# Side-chain changes in a minibinder against an SCP2 domain-containing protein

The target is an SCP2 domain-containing protein from Micromonosporaceae, modelled with this sequence: MTDTERPEALAPATEAGLRSGERAAVRAALADLTRAQLVAWLRTPAGAEVLHDAFRRMPDFFVRNLLGEETVARWRVRRPPAEPIEYDLALGPHGCEVRPVAADRPAAVTLVFDSAAFVEMASGARRGVDLMLHGQLRVQGDVQLAMRMERMFGLDGDGPR

The starting design is a 63-residue minibinder: SERKRREADTRRANFLDLRAEITQFGTDAYRRTGSPAALREMQDNLNILSRMANEELRRVAAQ

Co-folded model of the target and the binder:
Amino acid sequence: MTDTERPEALAPATEAGLRSGERAAVRAALADLTRAQLVAWLRTPAGAEVLHDAFRRMPDFFVRNLLGEETVARWRVRRPPAEPIEYDLALGPHGCEVRPVAADRPAAVTLVFDSAAFVEMASGARRGVDLMLHGQLRVQGDVQLAMRMERMFGLDGDGPR
Amino acid sequence: SERKRREADTRRANFLDLRAEITQFGTDAYRRTGSPAALREMQDNLNILSRMANEELRRVAAQ
């Protein structure tokens, strides 16, 4: 078997870009894919690994705190028919921490992404407002906190990256 | 086509909802704090929304 023989298979260089953890490399990989190809791949175990790794790297991209106290934002990435991938991000003056979702702890906001939308936003390829307008990101709760998070992770075009 | 019209209707509804939500959370924050910063953040977010909507209109008009 080679990955190029399956509908969900990606060229090795493209997959390496998606796995790289580097925003520019991820954006370059996205330019080689249709959205349908990306969605199909993100549904697989290999795609799930990339999504888990992306969350684990989010503290590395936390470039500024805009919150007075620790605040929990719940992030959910839908991959139907596969199970969603979700994490709680604890954000505040001490930084960013990635935690399993705690059912007994309320989140100040919940962000529900289509799978491709998460990769597009996390890499800086698309802004959250654009994703919201297209129904590819749904925000439950304080939408201004969600927009503030883009700035906190340097996705508004301001920070060094 | 009917698919393109449905998608445009969805984006319009999402725009209206998002505008209302930004306004609601911004005015609520101003009411709680009395801080002009809450109104400034609300205005900045509404400007972002308007710019994204204008960019979409230009893209569609160019097709």

The site runs from target Arg127 to Arg151, so every residue numbered above 100 belongs to the target. It offers hydrophobic side chains on helices (Val129, Met132, Leu133, Val143 and Met147), a stretch of strand and loop from Val139 to Asp142, and the positively charged Arg148 and Arg151.

The binder meets this surface with two helices. Arg11, Asn14, Phe15, Leu18, Ile22 and Phe25 make contact from the first, and Glu41, Asn45, Ile48, Leu49 and Met52 from the second. All structures and effects on binding described here are computed predictions, not laboratory measurements. Each variant is compared with the baseline, the best design up to that point.

## 1. Leu18 to Gln

With Leu18 changed to Gln, predicted binding drops sharply. The leucine, on the first helix, rests against target Met132 and Val143. Glutamine keeps Met132 and hydrogen-bonds to the Val139 backbone, but the pose shifts, drawing binder Ile22 away from Gln144 and Met147, and Phe25 away from Asp142. The new bond probably cannot repay the cost of a polar amide in a hydrophobic patch.

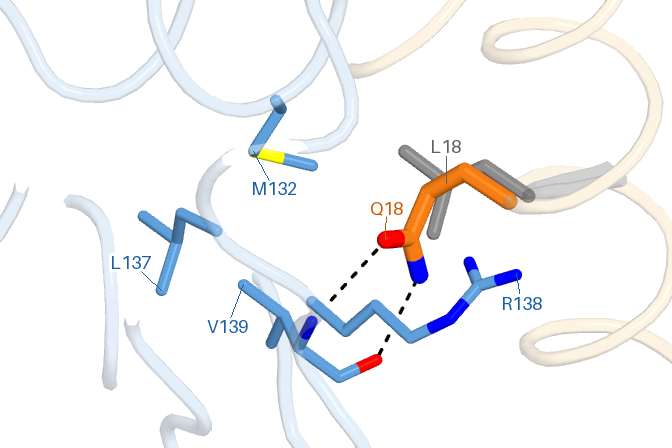
Leu18 (gray) to Gln (orange), with the old binder laid onto the new pose and target Met132, Leu137, Arg138 and Val139 in blue. In every panel, a dashed line is a polar contact in that particular model; the discussion ignores those that don't recur across predictions.

## 2. Glu21 to Arg

Changing Glu21 to Arg is predicted to help binding. The glutamate, also on the first helix, only grazes target Val143. Arginine packs against that residue and hydrogen-bonds to the backbone of Val139 and Gly141. Its long side chain can donate hydrogen bonds to carbonyl oxygens, as a carboxylate cannot, which plausibly explains the gain. This variant becomes the baseline.

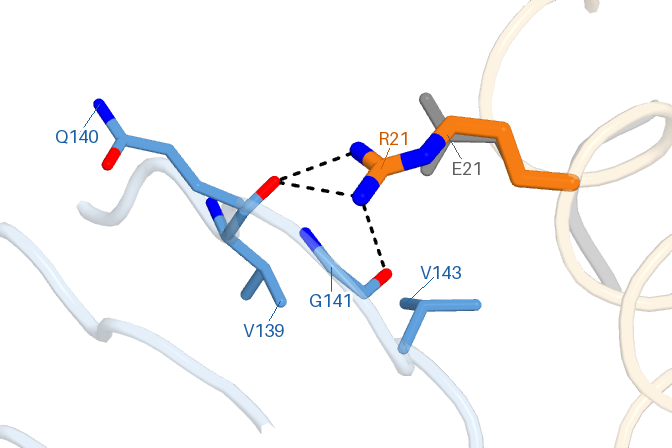
Glu21 to Arg, with target Val139, Gln140, Gly141 and Val143.

## 3. Glu41 to Asp

With Glu41 changed to Asp, the binder is expected to fall far short of the baseline. From the second helix, glutamate forms salt bridges with target Arg148 and Arg151. Aspartate has the same charge but is one methylene shorter and retains only Arg148, suggesting that reach matters here.

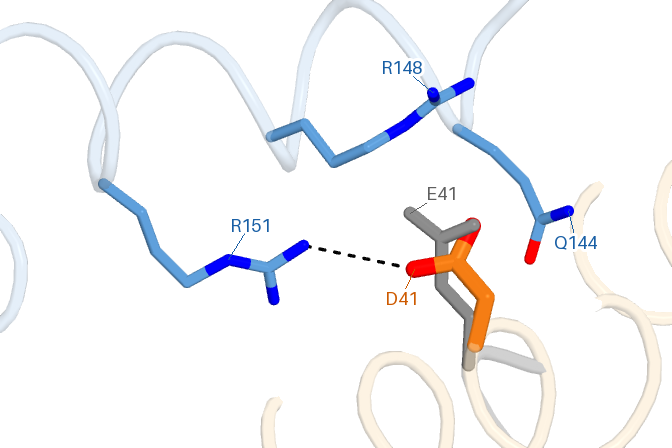
Glu41 to Asp, with target Gln144, Arg148 and Arg151.

## 4. Glu55 to Asp

Changing Glu55 to Asp makes for an essentially unchanged binder in the prediction. Neither side chain at this second-helix position holds a steady contact with the target, so shortening it presumably costs nothing. The baseline keeps Glu55.

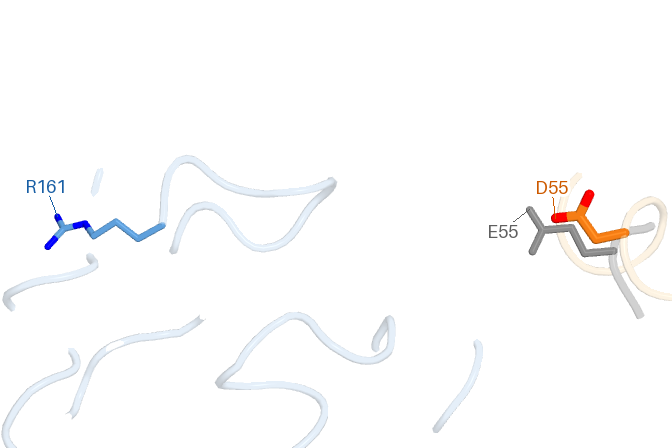
Glu55 to Asp, with target Arg161.

## 5. Leu18 to Met

When Leu18 is changed to Met in the baseline, computed binding holds steady. Methionine stays against target Met132 and trades Val143 for Val129 and Leu133. A flexible hydrophobic chain seems to fill the patch differently but about as well, and Leu18 is retained.

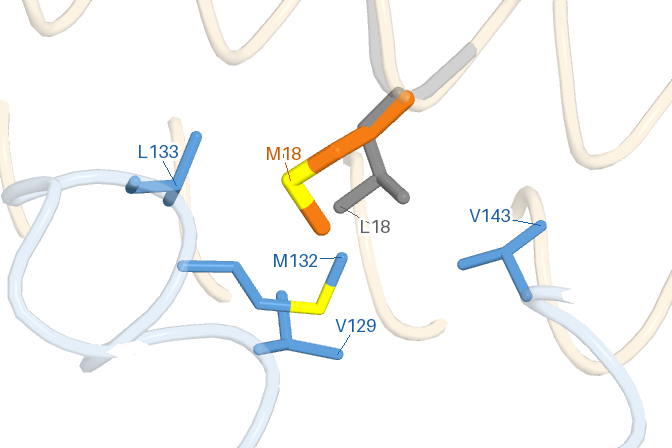
Leu18 to Met, with target Val129, Met132, Leu133 and Val143.

## 6. Asn14 to Arg

Given the change of Asn14 to Arg, predicted binding stays level. The first-helix asparagine hydrogen-bonds to the backbone of target Met132 and Leu133. Arginine keeps only the Leu133 bond but extends its packing to His134 and Gly135, which may offset the loss. The change is not carried forward.

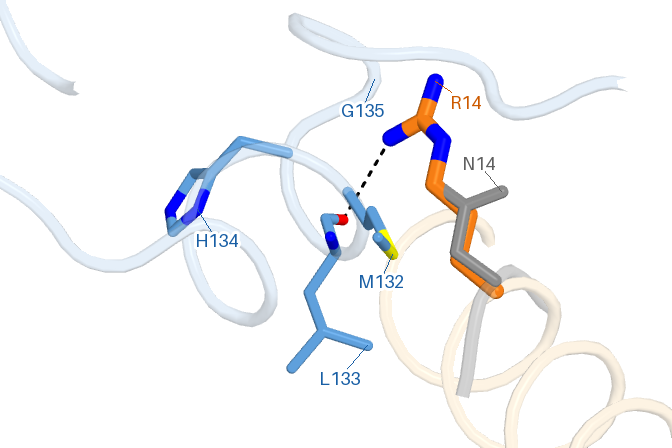
Asn14 to Arg, with target Met132, Leu133, His134 and Gly135.

## 7. Glu41 to Asn

Changing Glu41 to Asn is predicted to hinder binding severely. The salt bridges to target Arg148 and Arg151 give way to faint contact with Gln144 and Arg148. Being shorter and neutral, asparagine apparently has little to offer the arginines.

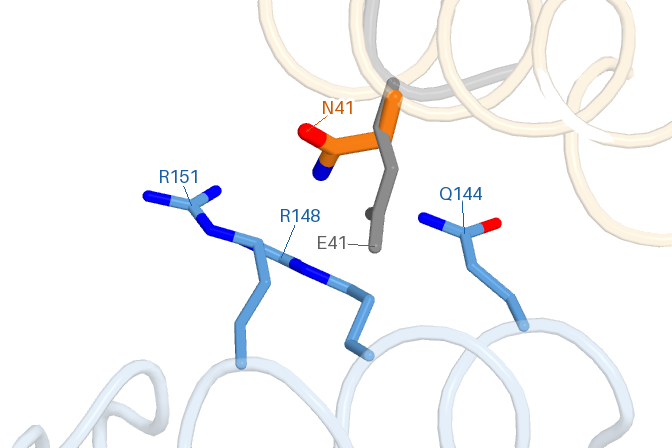
Glu41 to Asn, with target Gln144, Arg148 and Arg151.

## 8. Glu55 to Ile

With Glu55 changed to Ile, the modelled binder appears to match the baseline. Isoleucine, like glutamate, finds no lasting partner on the target, so even the charge at this position seems dispensable. The baseline stands.

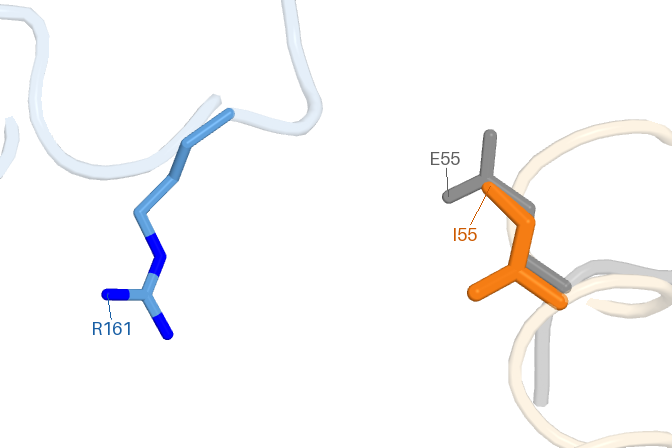
Glu55 to Ile, with target Arg161.

## 9. Glu41 to Thr

Changing Glu41 to Thr makes for a much worse predicted binder. The short, uncharged threonine loses the salt bridges and merely brushes target Gln144. Binder Phe25 gains packing against Val143 and Gln144, which seems too little to compensate.

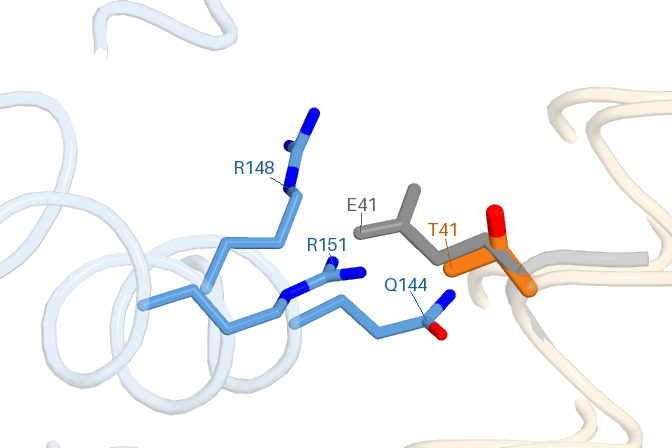
Glu41 to Thr, with target Gln144, Arg148 and Arg151.

## 10. Glu41 to Gln

When Glu41 is changed to Gln, computed binding declines steeply. Glutamine is nearly the same size and still reaches target Arg148, packing against it and forming a hydrogen bond, but it cannot make salt bridges. This close comparison points to the negative charge itself as important.

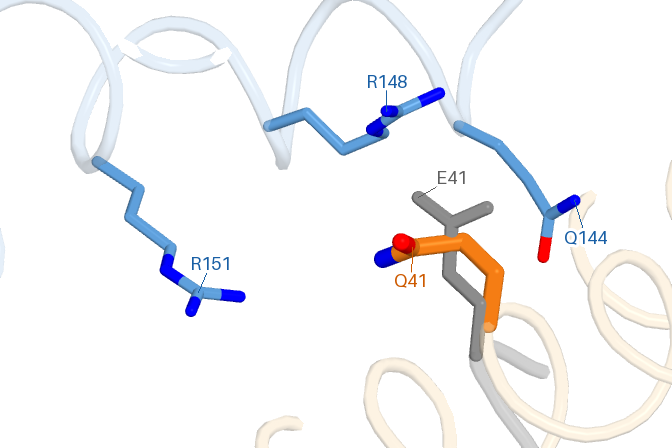
Glu41 to Gln, with target Gln144, Arg148 and Arg151.

## 11. Arg21 to Phe

Predicted binding drops heavily on changing Arg21 to Phe. A phenyl ring cannot reproduce the arginine's hydrogen bonds to the backbone of target Val139 and Gly141. That loss is a possible cause, but the variant cannot be placed reliably on the target, so its contacts are unknown.

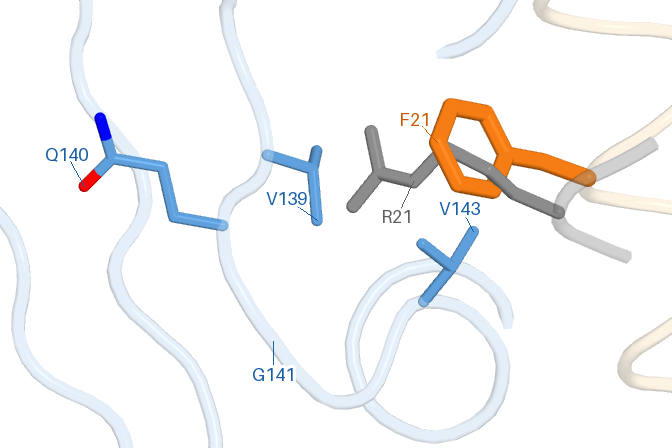
Arg21 to Phe, with target Val139, Gln140, Gly141 and Val143.

## 12. Arg40 to Ile

Changing Arg40 to Ile is predicted to be neutral for binding. Although it adjoins Glu41 on the second helix, this position has no stable contact with the target in either form. Arg40 stays in the baseline.

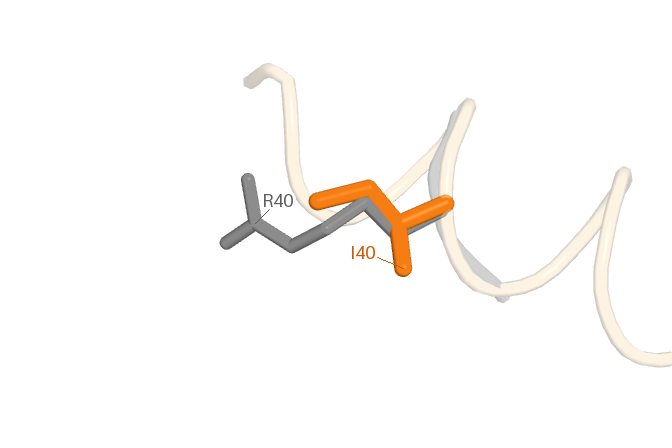
Arg40 to Ile, with no target residue near enough to be drawn.

## 13. Asn14 to Val

With Asn14 changed to Val, the binder is expected to underperform the baseline by a wide margin. Valine's side chain cannot hydrogen-bond to the backbone of target Met132 or Leu133, and it loses the packing against Leu133 too. Since arginine is tolerated, the position seems to need a hydrogen-bond donor that reaches this backbone.

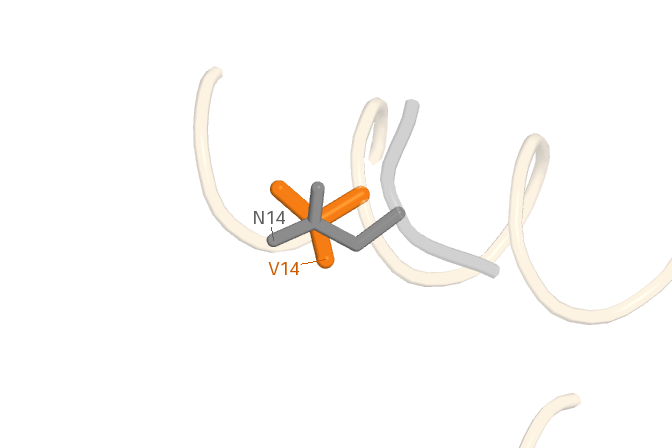
Asn14 to Val, with the old binder laid onto the new pose and no target residue near enough to be drawn.

## 14. Phe15 to Lys

Changing Phe15 to Lys yields a binder of about the same predicted strength. In the baseline, this first-helix phenylalanine only skims target Leu133. Lysine packs against the same residue, probably through its aliphatic stem, so the ring appears unnecessary. The change is not adopted.

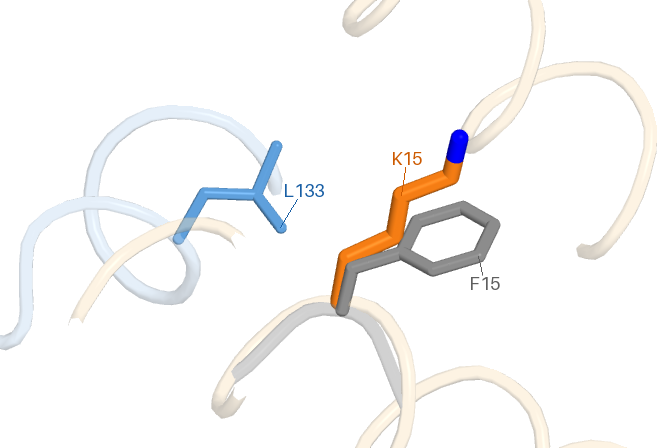
Phe15 to Lys, with target Leu133.

## 15. Glu41 to Ser

When Glu41 is changed to Ser, modelled binding declines greatly. Serine makes only glancing contact with target Gln144, and the salt bridges to Arg148 and Arg151 disappear. A new hydrogen bond between the backbone of binder Met42 and Gln144 apparently cannot replace them.

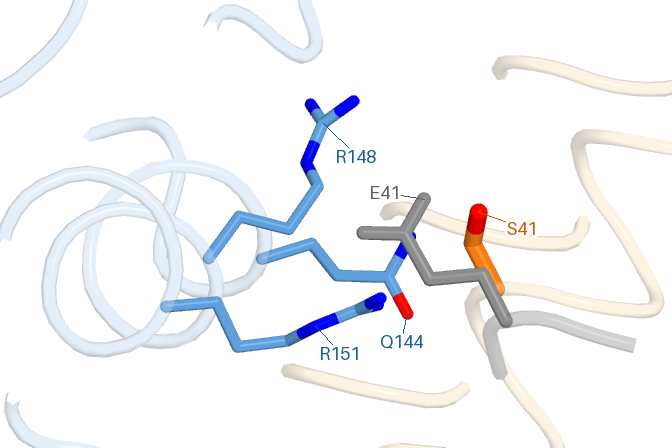
Glu41 to Ser, with target Gln144, Arg148 and Arg151.

## 16. Glu41 to Lys

Given the change of Glu41 to Lys, predicted binding falls sharply. In place of the salt bridges, a positive charge now sits close to target Arg148, where repulsion is likely. The disturbance extends to the first helix, as binder Arg21 loses its hydrogen bond to Gly141 and Ile22 leaves Gln144.

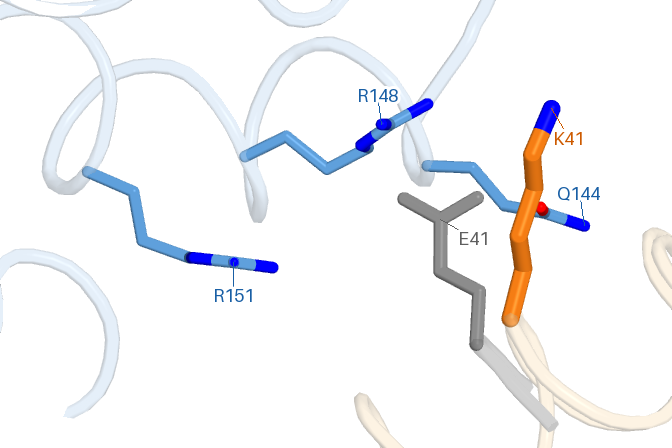
Glu41 to Lys, with target Gln144, Arg148 and Arg151.

## 17. Gly26 to Leu

Changing Gly26 to Leu is predicted to hinder binding greatly. The glycine, on the first helix, lies just within reach of target Gln144. There may be no room for a bulky side chain, but the variant has no dependable pose, so contacts cannot confirm this.

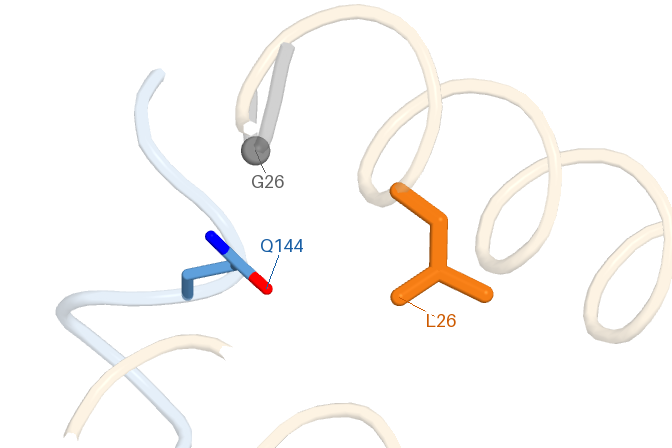
Gly26 to Leu, with the variant laid onto the earlier design's pose and target Gln144 drawn.

## 18. Arg11 to Ile

With Arg11 changed to Ile, the binder is predicted to outbind the baseline by a wide margin. The first-helix arginine lies against target His134, whereas isoleucine covers Leu133 as well. Elsewhere, binder Glu7 gains contact with His134, Met52 with Arg127 and Ala53 with Leu133, while Leu18 and Arg21 release Val143. A compact hydrophobic side chain probably lets this end of the binder settle more snugly around Leu133. This variant becomes the baseline.

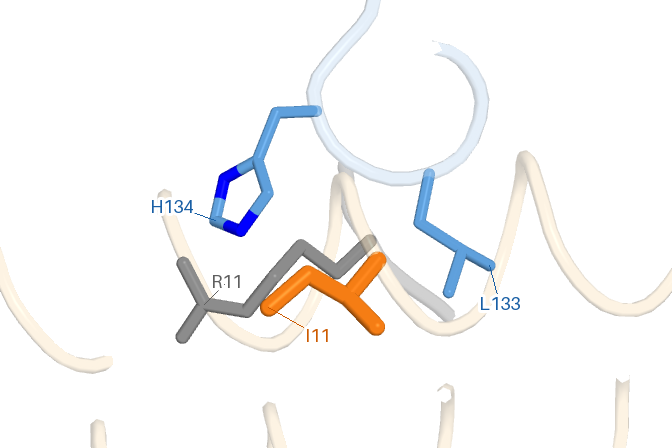
Arg11 to Ile, with target Leu133 and His134.

## 19. Arg59 to Leu

Changing Arg59 to Leu leaves predicted binding about the same. The arginine, late in the second helix, has only marginal contact with target His134, and leucine has none that persists. Little seems to be at stake here, and Arg59 is kept.

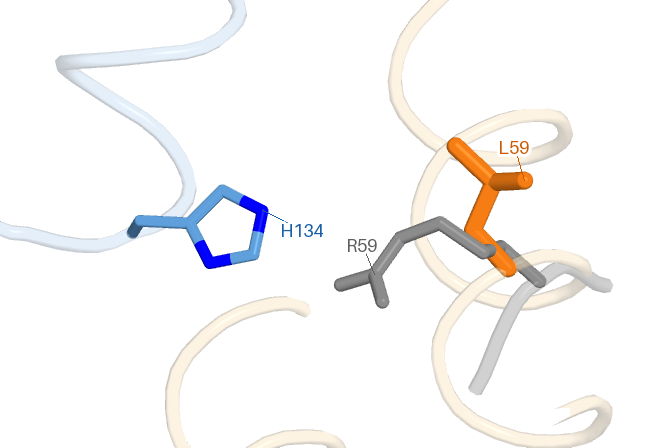
Arg59 to Leu, with target His134.

## The best design and what the target favors

The best design carries Glu21 to Arg and Arg11 to Ile. It is predicted to bind far better than the start, and its interface is modelled with confidence.

Its sequence is: SERKRREADTIRANFLDLRARITQFGTDAYRRTGSPAALREMQDNLNILSRMANEELRRVAAQ

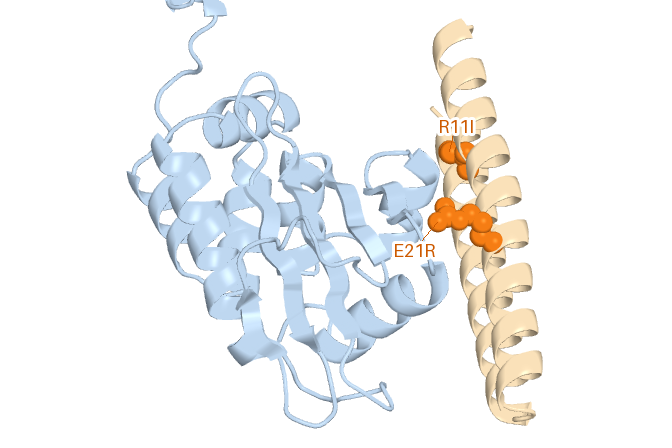
The final complex, with the target in pale blue, the binder in pale orange and the changed side chains, Ile11 and Arg21, as orange spheres.

The predictions favor a binder that combines hydrophobic packing with well-placed polar anchors. At binder position 41, only glutamate among the residues tried seems to have both the charge and the reach for target Arg148 and Arg151. The target's backbone calls for hydrogen-bond donors: arginine at position 21 for Val139 and Gly141, and asparagine or arginine at position 14 for Leu133. Hydrophobic side chains are favored at position 11, with isoleucine against Leu133 and His134, and at position 18, with leucine or methionine against Met132. Binder Ile22, Phe25, Asn45, Ile48, Leu49 and Met52 also line the interface, although no variant tests them.

The changes tried at positions 15, 40, 55 and 59 make little predicted difference. The predictions argue against shortening, neutralizing or reversing the charge of Glu41, placing nonpolar side chains at 14 or 21, introducing a polar amide at 18, and adding bulk at Gly26.